Scientist: The target is an acyl-CoA thioesterase from a Verrucomicrobiota bacterium.

Target sequence: MRFNPAMFCHRMRVTYADCTIGNHVYYSRYLDFLEAARGELFRSLGHPFLAWQERGVIFPVLEARLRYHQPARYDDELAVHIEVAALRRAFLTLAYRVERAADGALLLEAETRHVCTSLDEKPRRIPPELADALEPHWRPIAEPLHDPPTEIED

Starting binder: MSYREKLRKKLRYEIARLLEEVKEKGLKERTAEVKDDDGKRRAIVIVRKDEDGNWEVTVFYLR

Backbone model:
């Protein structure tokens, strides 16, 4: 069951390099799947990470949380769904659902939290054009505890 | 191997090691630090079993 039909989706296929001898994906390998998916999201918005890095703007990961439901196996096609869970002046949280395409099984839920920085990793404001591009992917919250700030004091 | 690639490999190793340990010993939680070659802490990994019996991995990346 999907909560947001406009959720971005990245599809990939599990290879032998992703798997243990017991034919399930290494738990840590999912971090790479999430990284690939968020890279494709940014590219799809016209804002590839490399272009931002060339302009001196990067998005280091502060936290990753992965919750494992069922293993993926060799030759599974995975649908990696991404929503923007929080979008603040300098911070971005992405939420992920990884499903097996063939049967819709939920394999993994995850979140990554990022800070926008200069190349020397000093926090800075997310560029407005990027924030505007991300906002349509923001997951609706029925009763938010805290609204994102509209202005951030420097 | 670059610094970033070395750290990624160390992180992957620690995640696998903690998951194996908790399953083998019947534990519900374990925490480990990931250090670079200079001994600086670069991440904290927490593996825990949630209320539904699913494994959860949390990584805090340290600056």
């Amino acid at each position: 069951m999907r909560f947001n039909p406009a959720m971005f989706c990245h599809r990939m296929r599990v290879t032998y390099a992703d798997c243990t001898i017991g034919n399930h994906v290494y738990y840590s390998r999912y971090l790479d799947f999430l990284e690939a998916a968020r890279g494709e999201l940014f590219r799809s918005l016209g804002h590839p990470f490399l272009a931002w890095q060339e302009r001196g703007v990067i998005f280091p990961v502060l936290e990753a949380r992965l919750r494992y439901h069922q293993p993926a196996r060799y030759d599974d096609e995975l649908a990696v769904h991404i929503e923007v869970a929080a979008l603040r002046r300098a911070f971005l949280t992405l939420a992920y659902r990884v499903e097996r395409a063939a049967d819709g099984a939920l394999l993994l839920e995850a979140e990554t939290r990022h800070v926008c920085t200069s190349l020397d990793e000093k926090p800075r404001r997310i560029p407005p054009e990027l924030a505007d591009a991300l906002e349509p992917h923001w997951r609706p919250i029925a009763e938010p505890l805290h609204d994102p700030p509209t202005e951030i004091e420097d | 191997m670059s610094y970033r690639e070395k750290l990624r490999k160390k992180l992957r190793y620690e995640i696998a090691r903690l998951l194996e340990e908790v399953k083998e010993k019947g534990l519900k939680e374990r925490t480990a630090e990931v250090k670079d070659d200079d001994g600086k802490r670069r991440a904290i990994v927490i593996v825990r079993k949630d209320e539904d019996g699913n494994w959860e991995v949390t990584v805090f990346y340290l600056r």

Colleague: The structures are predictions, and every change in binding is computed from them rather than measured.

Scientist: What does Arg12Leu+Glu56Tyr do? The binder's helical Arg12 touches target Ser28 and salt-bridges Asp32, while Glu56, on its third strand, rests against target Arg65.

Colleague: Predicted affinity is far lower than for the starting design, our baseline. Leu12 keeps only Ser28, and Tyr56 lies against target Arg67. Removing an acid beside two arginines may be costly, though either substitution could be responsible.

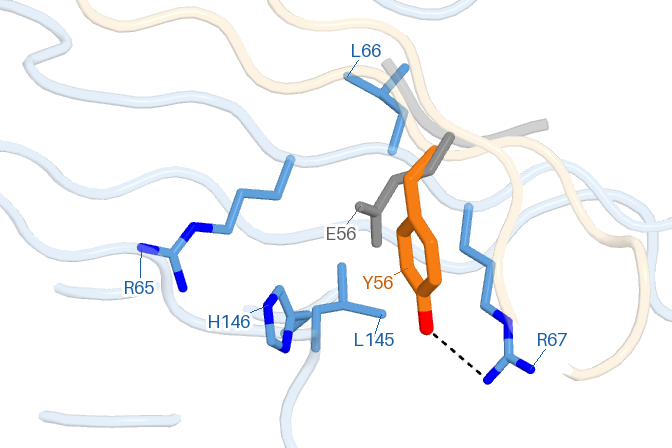
Glu56Tyr near target Arg65 and Arg67, with the old side chain gray, the new one orange and target residues blue. Here and below, any dashes link polar atoms that lie close in one sampled model; the description keeps to bonds found in a majority of the models.

Scientist: And Asp50Tyr+Thr58Asp+Val59Tyr? Asp50, on the second strand, salt-bridges target Arg67. On the third, Thr58 grazes target residues 63–65, and Val59 pairs backbones with Ala64.

Colleague: This variant has much lower predicted affinity and no reliable pose. Tyrosine might crowd the paired strands, but there are no contacts to confirm that.

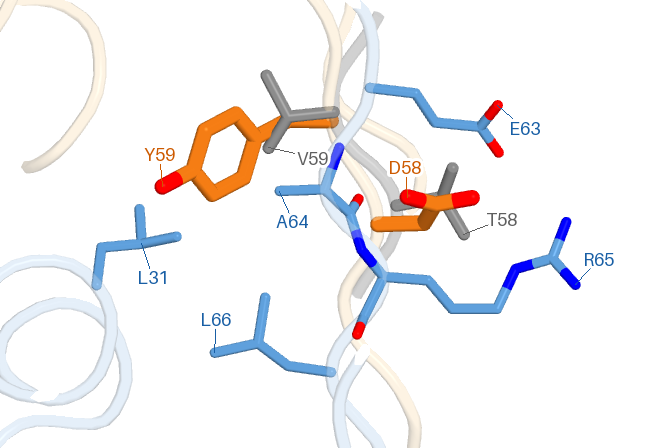
Val59Tyr+Thr58Asp overlaid on the baseline pose, near target Leu31, Glu63 and Ala64.

Scientist: What about Arg12Lys+Val57Ile? Arg12 bridges to target Asp32; third-strand Val57 pairs backbones with target Leu66 and touches Tyr68.

Colleague: Predicted affinity is essentially unchanged, so the baseline stays. Lysine preserves the salt bridge, and isoleucine also reaches target Tyr27. Both largely conserve the original chemistry.

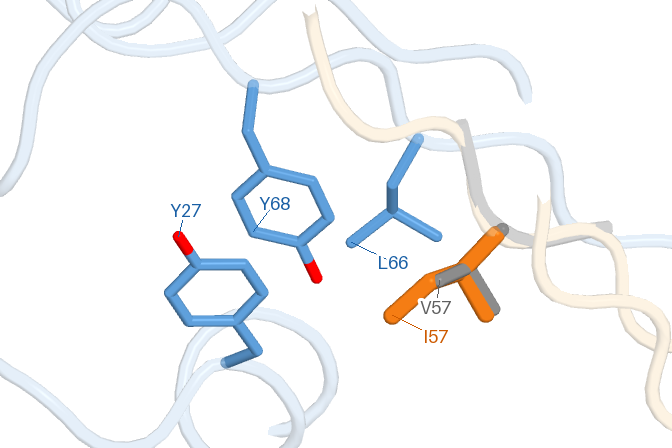
Val57Ile beside target Tyr27, Leu66 and Tyr68.

Scientist: How does Val59Ile+Phe60Tyr fare? Val59 has its backbone bond to target Ala64, and neighboring Phe60 lies against target Glu63.

Colleague: Predicted affinity is higher, and both substitutions enter the baseline. Ile59 adds packing against target Leu31 and Ala64. Tyr60 reaches target Asp147, Pro148 and Pro149, hydrogen-bonding to the Asp147 backbone. Extra nonpolar contact and the new hydroxyl could each contribute.

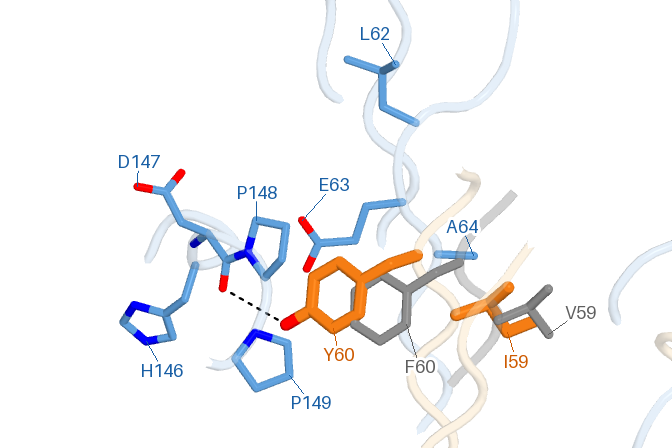
Phe60Tyr+Val59Ile near target Glu63, Ala64 and Asp147 through Pro149.

Scientist: Take Arg12Phe+Asp50Gln+Tyr61Trp. Arg12 and Asp50 bridge to target Asp32 and Arg67, and third-strand Tyr61 covers target Val61, Leu62 and Glu63.

Colleague: The variant leaves predicted affinity about level and isn't kept. Phe12 contacts target Ser28, Leu31 and Asp32, Gln50 only brushes Arg67, and Trp61 adds Ala64. Broader packing may offset the lost salt bridges.

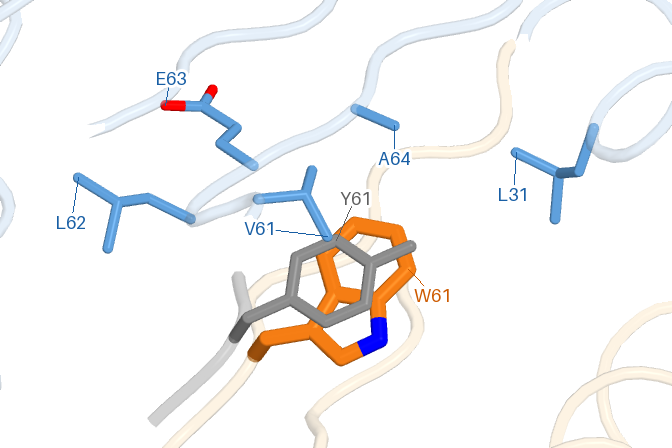
Tyr61Trp against target Val61 through Ala64.

Scientist: Then Ile15Tyr+Glu33His? Ile15, in the helix, touches target Ser28; first-strand Glu33 sits near the like-charged target Asp154.

Colleague: Predicted affinity is lower. Tyr15 contacts target Tyr27, Ser28 and Leu31 and hydrogen-bonds to Tyr68, while His33 makes no lasting contact. Binder Ile59 loses its packing on target Ala64, so the ring may disturb the neighboring fit.

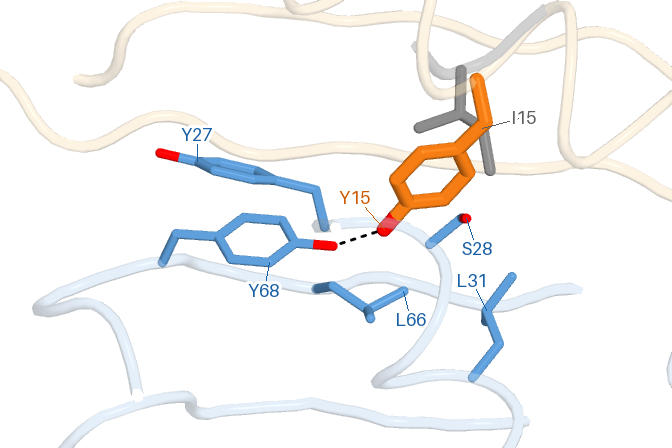
Ile15Tyr among target Tyr27, Ser28, Leu31 and Tyr68.

Scientist: What happens with Glu33Met+Arg41Asn+Arg63Phe? Glu33 is near target Asp154, and loop residues Arg41 and Arg63 just graze target Ile152 and Glu121, respectively.

Colleague: It comes out far lower in predicted affinity. Phe63 settles against target Pro60, Leu62 and Val115; the other two have no stable target partner. These contacts don't explain the drop.

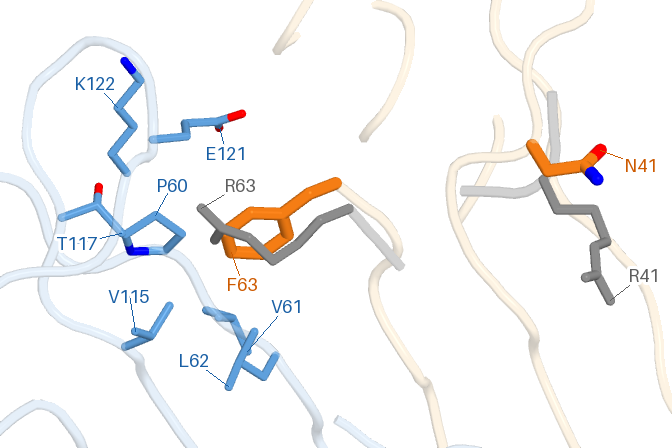
Arg63Phe+Arg41Asn, with target Pro60, Leu62, Val115 and Glu121.

Scientist: And Arg8Phe+Glu56Asp? Helical Arg8 salt-bridges target Glu35, and Glu56 now does likewise with target Arg65.

Colleague: Lower predicted affinity. Phe8 merely skims target Asp32, and the shorter Asp56 bridges to Arg67 instead. A nonpolar ring probably suits the target helix's acids poorly, though shortening residue 56 may also matter.

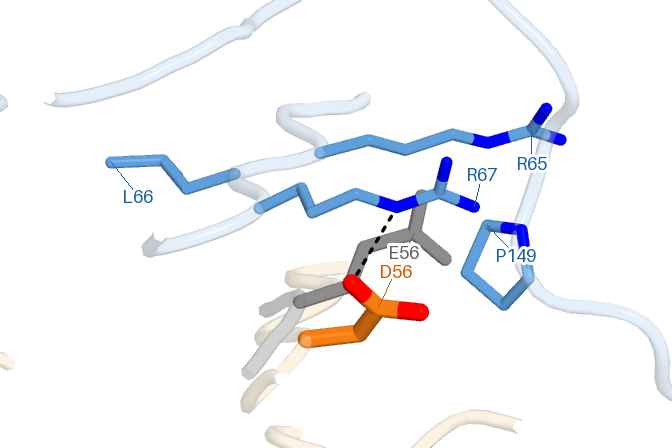
Glu56Asp near target Arg65 and Arg67.

Scientist: What of Arg12Glu+Lys23Val+Tyr61Gly? Arg12 bridges to target Asp32, helical Lys23 hydrogen-bonds to target Tyr27, and Tyr61 covers target residues 61–63.

Colleague: Predicted affinity is much lower. The pose shifts, with Glu12 hydrogen-bonding to target Tyr27 and Ser28 and Val23 losing contact. Gly61 retains just its backbone bond to target Leu62. Glycine removes packing and tends to destabilize strands, making it a plausible cause.

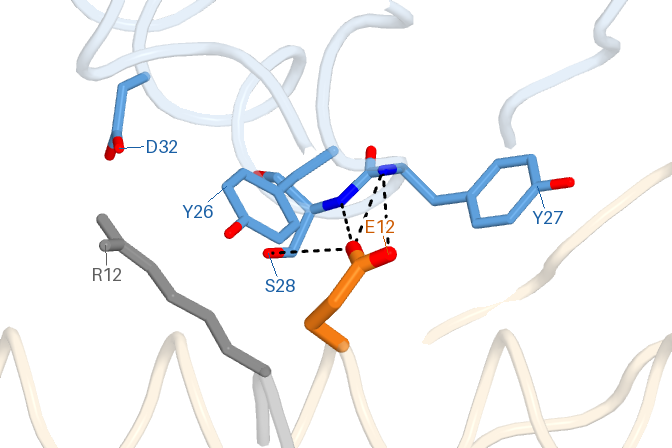
Arg12Glu near target Tyr26, Tyr27, Ser28 and Asp32.

Scientist: Consider Ile46Gly+Glu56Arg+Tyr60Trp. Second-strand Ile46 has no steady target partner, Glu56 bridges to target Arg65, and Tyr60 touches target Glu63 and residues 147–149.

Colleague: Here predicted affinity is lower. Arg56 faces target Arg67, suggesting repulsion, and Trp60 keeps Glu63 and Pro149 but lacks the hydrogen bond. Gly46, still away from the target, could loosen the binder's own sheet.

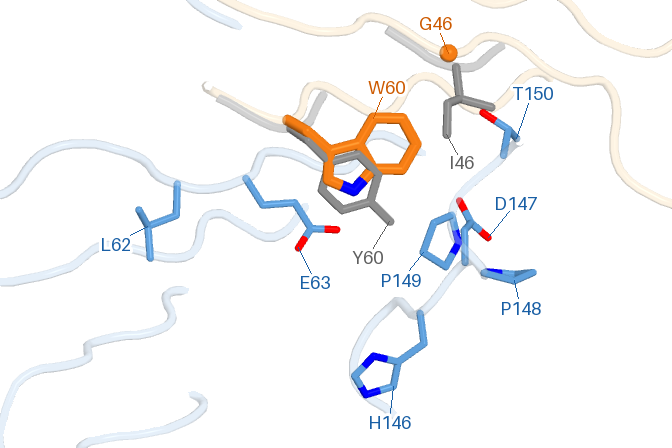
Tyr60Trp+Ile46Gly, with target Glu63 and Asp147 through Pro149.

Scientist: How about Val57Ser+Tyr60Gln? Val57 contacts target Leu66 and Tyr68, and Tyr60 spans target Glu63 and residues 147–149.

Colleague: The pair gives lower predicted affinity. Ser57 gains a hydrogen bond to target Tyr68, while Gln60 keeps only Glu63. One polar bond probably can't replace the nonpolar surface given up at both positions.

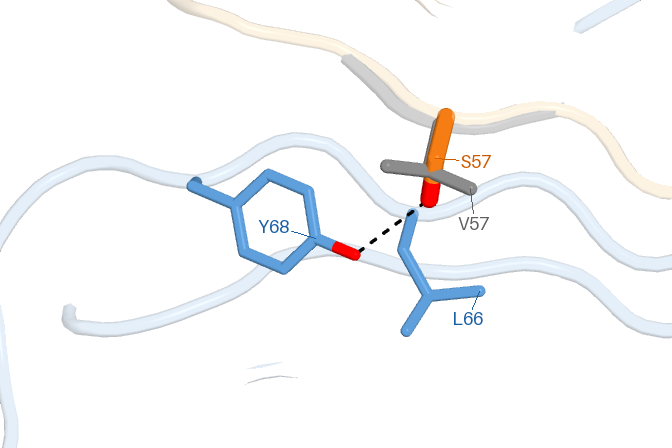
Val57Ser beside target Leu66 and Tyr68.

Scientist: And Arg12Glu+Ile15Arg? Both helix residues currently touch target Ser28, with Arg12 also bridging to Asp32.

Colleague: Predicted affinity is far lower, and no dependable pose emerges. A long, charged Arg15 might fit badly between the helices, but that is conjecture.

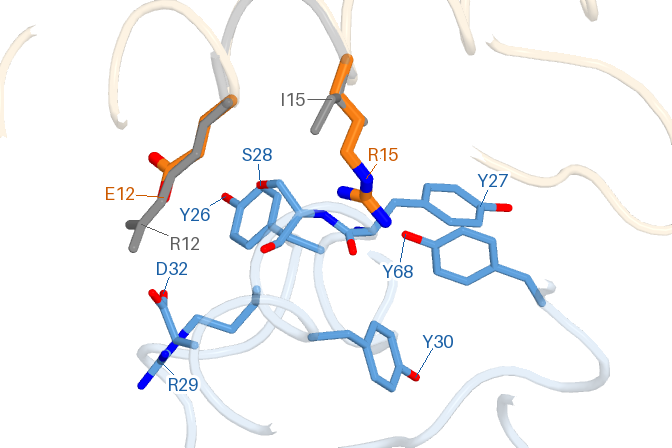
Ile15Arg+Arg12Glu overlaid on the baseline pose, near target Tyr27, Ser28, Asp32 and Tyr68.

Scientist: What does Arg12Glu+Leu19Met+Asp50Asn give? Arg12 bridges to target Asp32 but lies near Arg29, helical Leu19 touches target Tyr27, and Asp50 bridges to target Arg67.

Colleague: Higher predicted affinity, so all three join the baseline. Glu12 packs against target Tyr26, Tyr27 and Ser28, hydrogen-bonding to the backbone of the latter two and to the Ser28 side chain. Met19 keeps Tyr27, and Asn50 hardly reaches Arg67. Binder Arg4 takes over target Glu35 from Arg8.

A carboxylate suits the exposed backbone NH groups at a helix's start, so Glu12 may cap the target helix. It isn't tested alone, but the earlier Glu12 variants may have suffered from their accompanying substitutions.

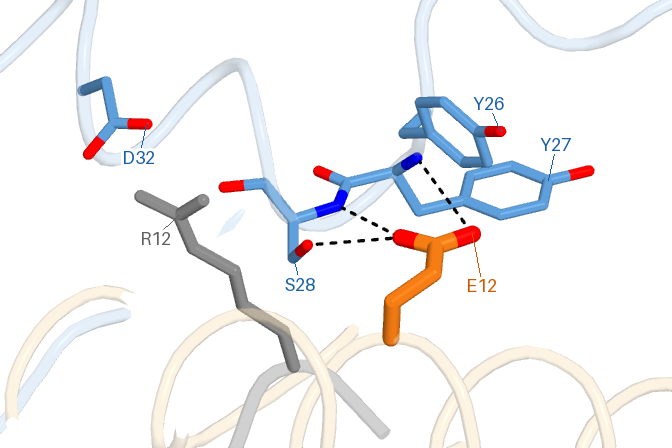
Arg12Glu beside target Tyr26, Tyr27, Ser28 and Asp32.

Scientist: Now Glu56His+Tyr61Leu? Glu56 here bridges to target Arg67 and touches His146, while Tyr61 still covers target residues 61–63.

Colleague: This variant's predicted affinity is far lower. The binder shifts: His56 meets target His69, and Leu61 packs on Leu31 and pairs with Ala64 instead of Leu62. Binder Trp55 and Val57 lose their backbone bonds. The acid and the ring may help hold the strand in register.

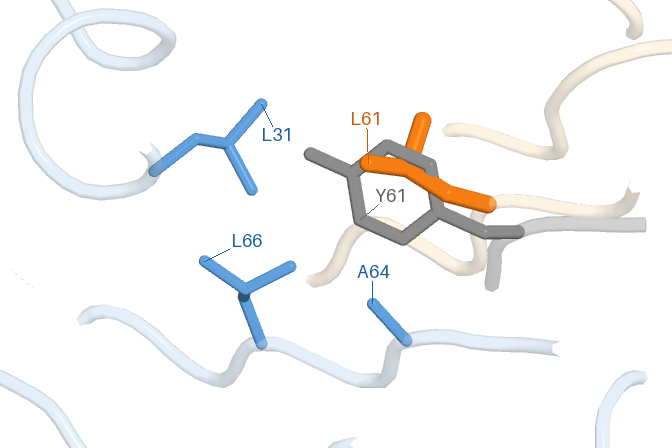
Tyr61Leu near target Leu31, Ala64 and Leu66, with the baseline binder overlaid on the new pose.

Scientist: And Met19Phe+Val57Ile? Met19 rests on target Tyr27, and Val57 on target Leu66 and Tyr68.

Colleague: Predicted affinity hardly moves, and the baseline stands. Phe19 adds target Tyr68 and Ile57 keeps valine's contacts, while binder Arg4 loses its salt bridge. This aromatic patch seems to tolerate larger nonpolar groups without rewarding them.

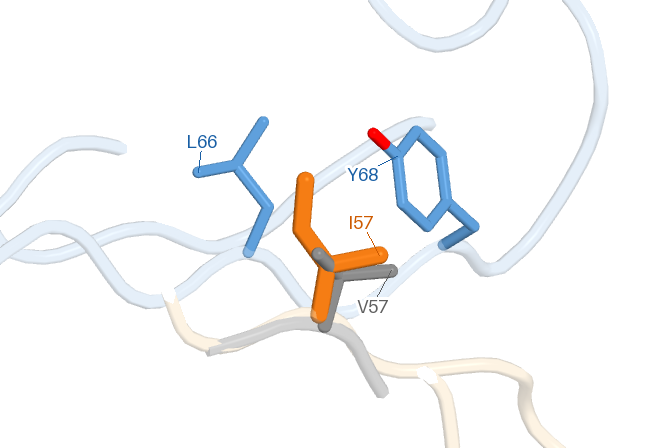
Val57Ile against target Leu66 and Tyr68.

Scientist: What about Arg8Trp+Leu11Gln+Glu12Asp, all in the helix? Arg8 now bridges to target Asp32 and touches Ser28 and Leu31, which Leu11 grazes. Glu12 binds target residues 26–28.

Colleague: Predicted affinity is lower. Trp8 lies against target Tyr26, Ser28 and Arg29 with no salt bridge, and Gln11 hydrogen-bonds to Ser28. Asp12 keeps the backbone bonds but loses packing on Tyr27. The missing positive charge and shorter acid are both plausible costs.

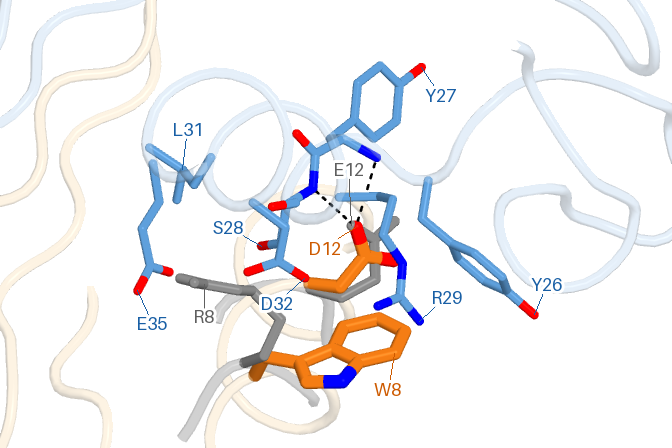
Glu12Asp+Arg8Trp near target Tyr26 through Arg29 and Asp32.

Scientist: Which design is best overall?

Colleague: The one carrying Arg12Glu+Leu19Met+Asp50Asn+Val59Ile+Phe60Tyr. It has a confidently modelled interface and higher predicted affinity than the start.

Final binder: MSYREKLRKKLEYEIARLMEEVKEKGLKERTAEVKDDDGKRRAIVIVRKNEDGNWEVTIYYLR

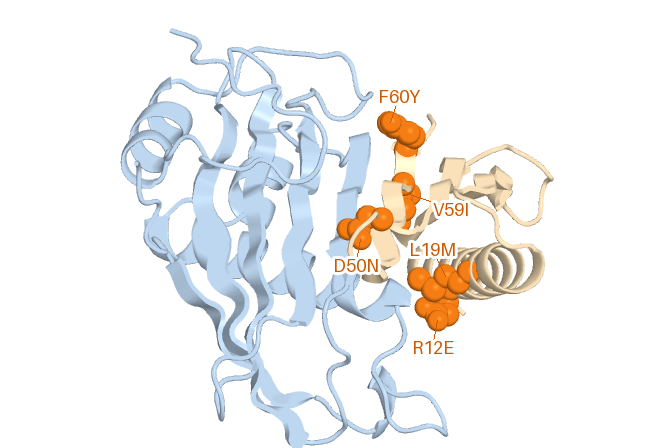
The final complex, target pale blue and binder pale orange, with side chains that differ from the start as orange spheres.

Scientist: So what does this target want from a binder?

Colleague: The predictions favor a strand whose Trp55, Val57, Ile59 and Tyr61 pair backbones with target Tyr68, Leu66, Ala64 and Leu62. They favor branched nonpolar side chains at binder positions 57 and 59, glutamate at 56 facing the target's arginines, tyrosine at 60 and an aromatic at 61. Tyr60 retains only its target Glu63 contact in the final model, so its hydrogen bond may be dispensable.

On the binder's helix, they favor Glu12 at target Tyr27 and Ser28, nonpolar residues at 15 and 19 against Tyr27, and arginines at 4 and 8 facing target Glu35 and Asp32.

They disfavor variants with glycine in the strands, an aromatic at 8, tyrosine or arginine at 15, or any tested replacement of Glu56. Because substitutions always come in combination, these individual preferences remain inferences.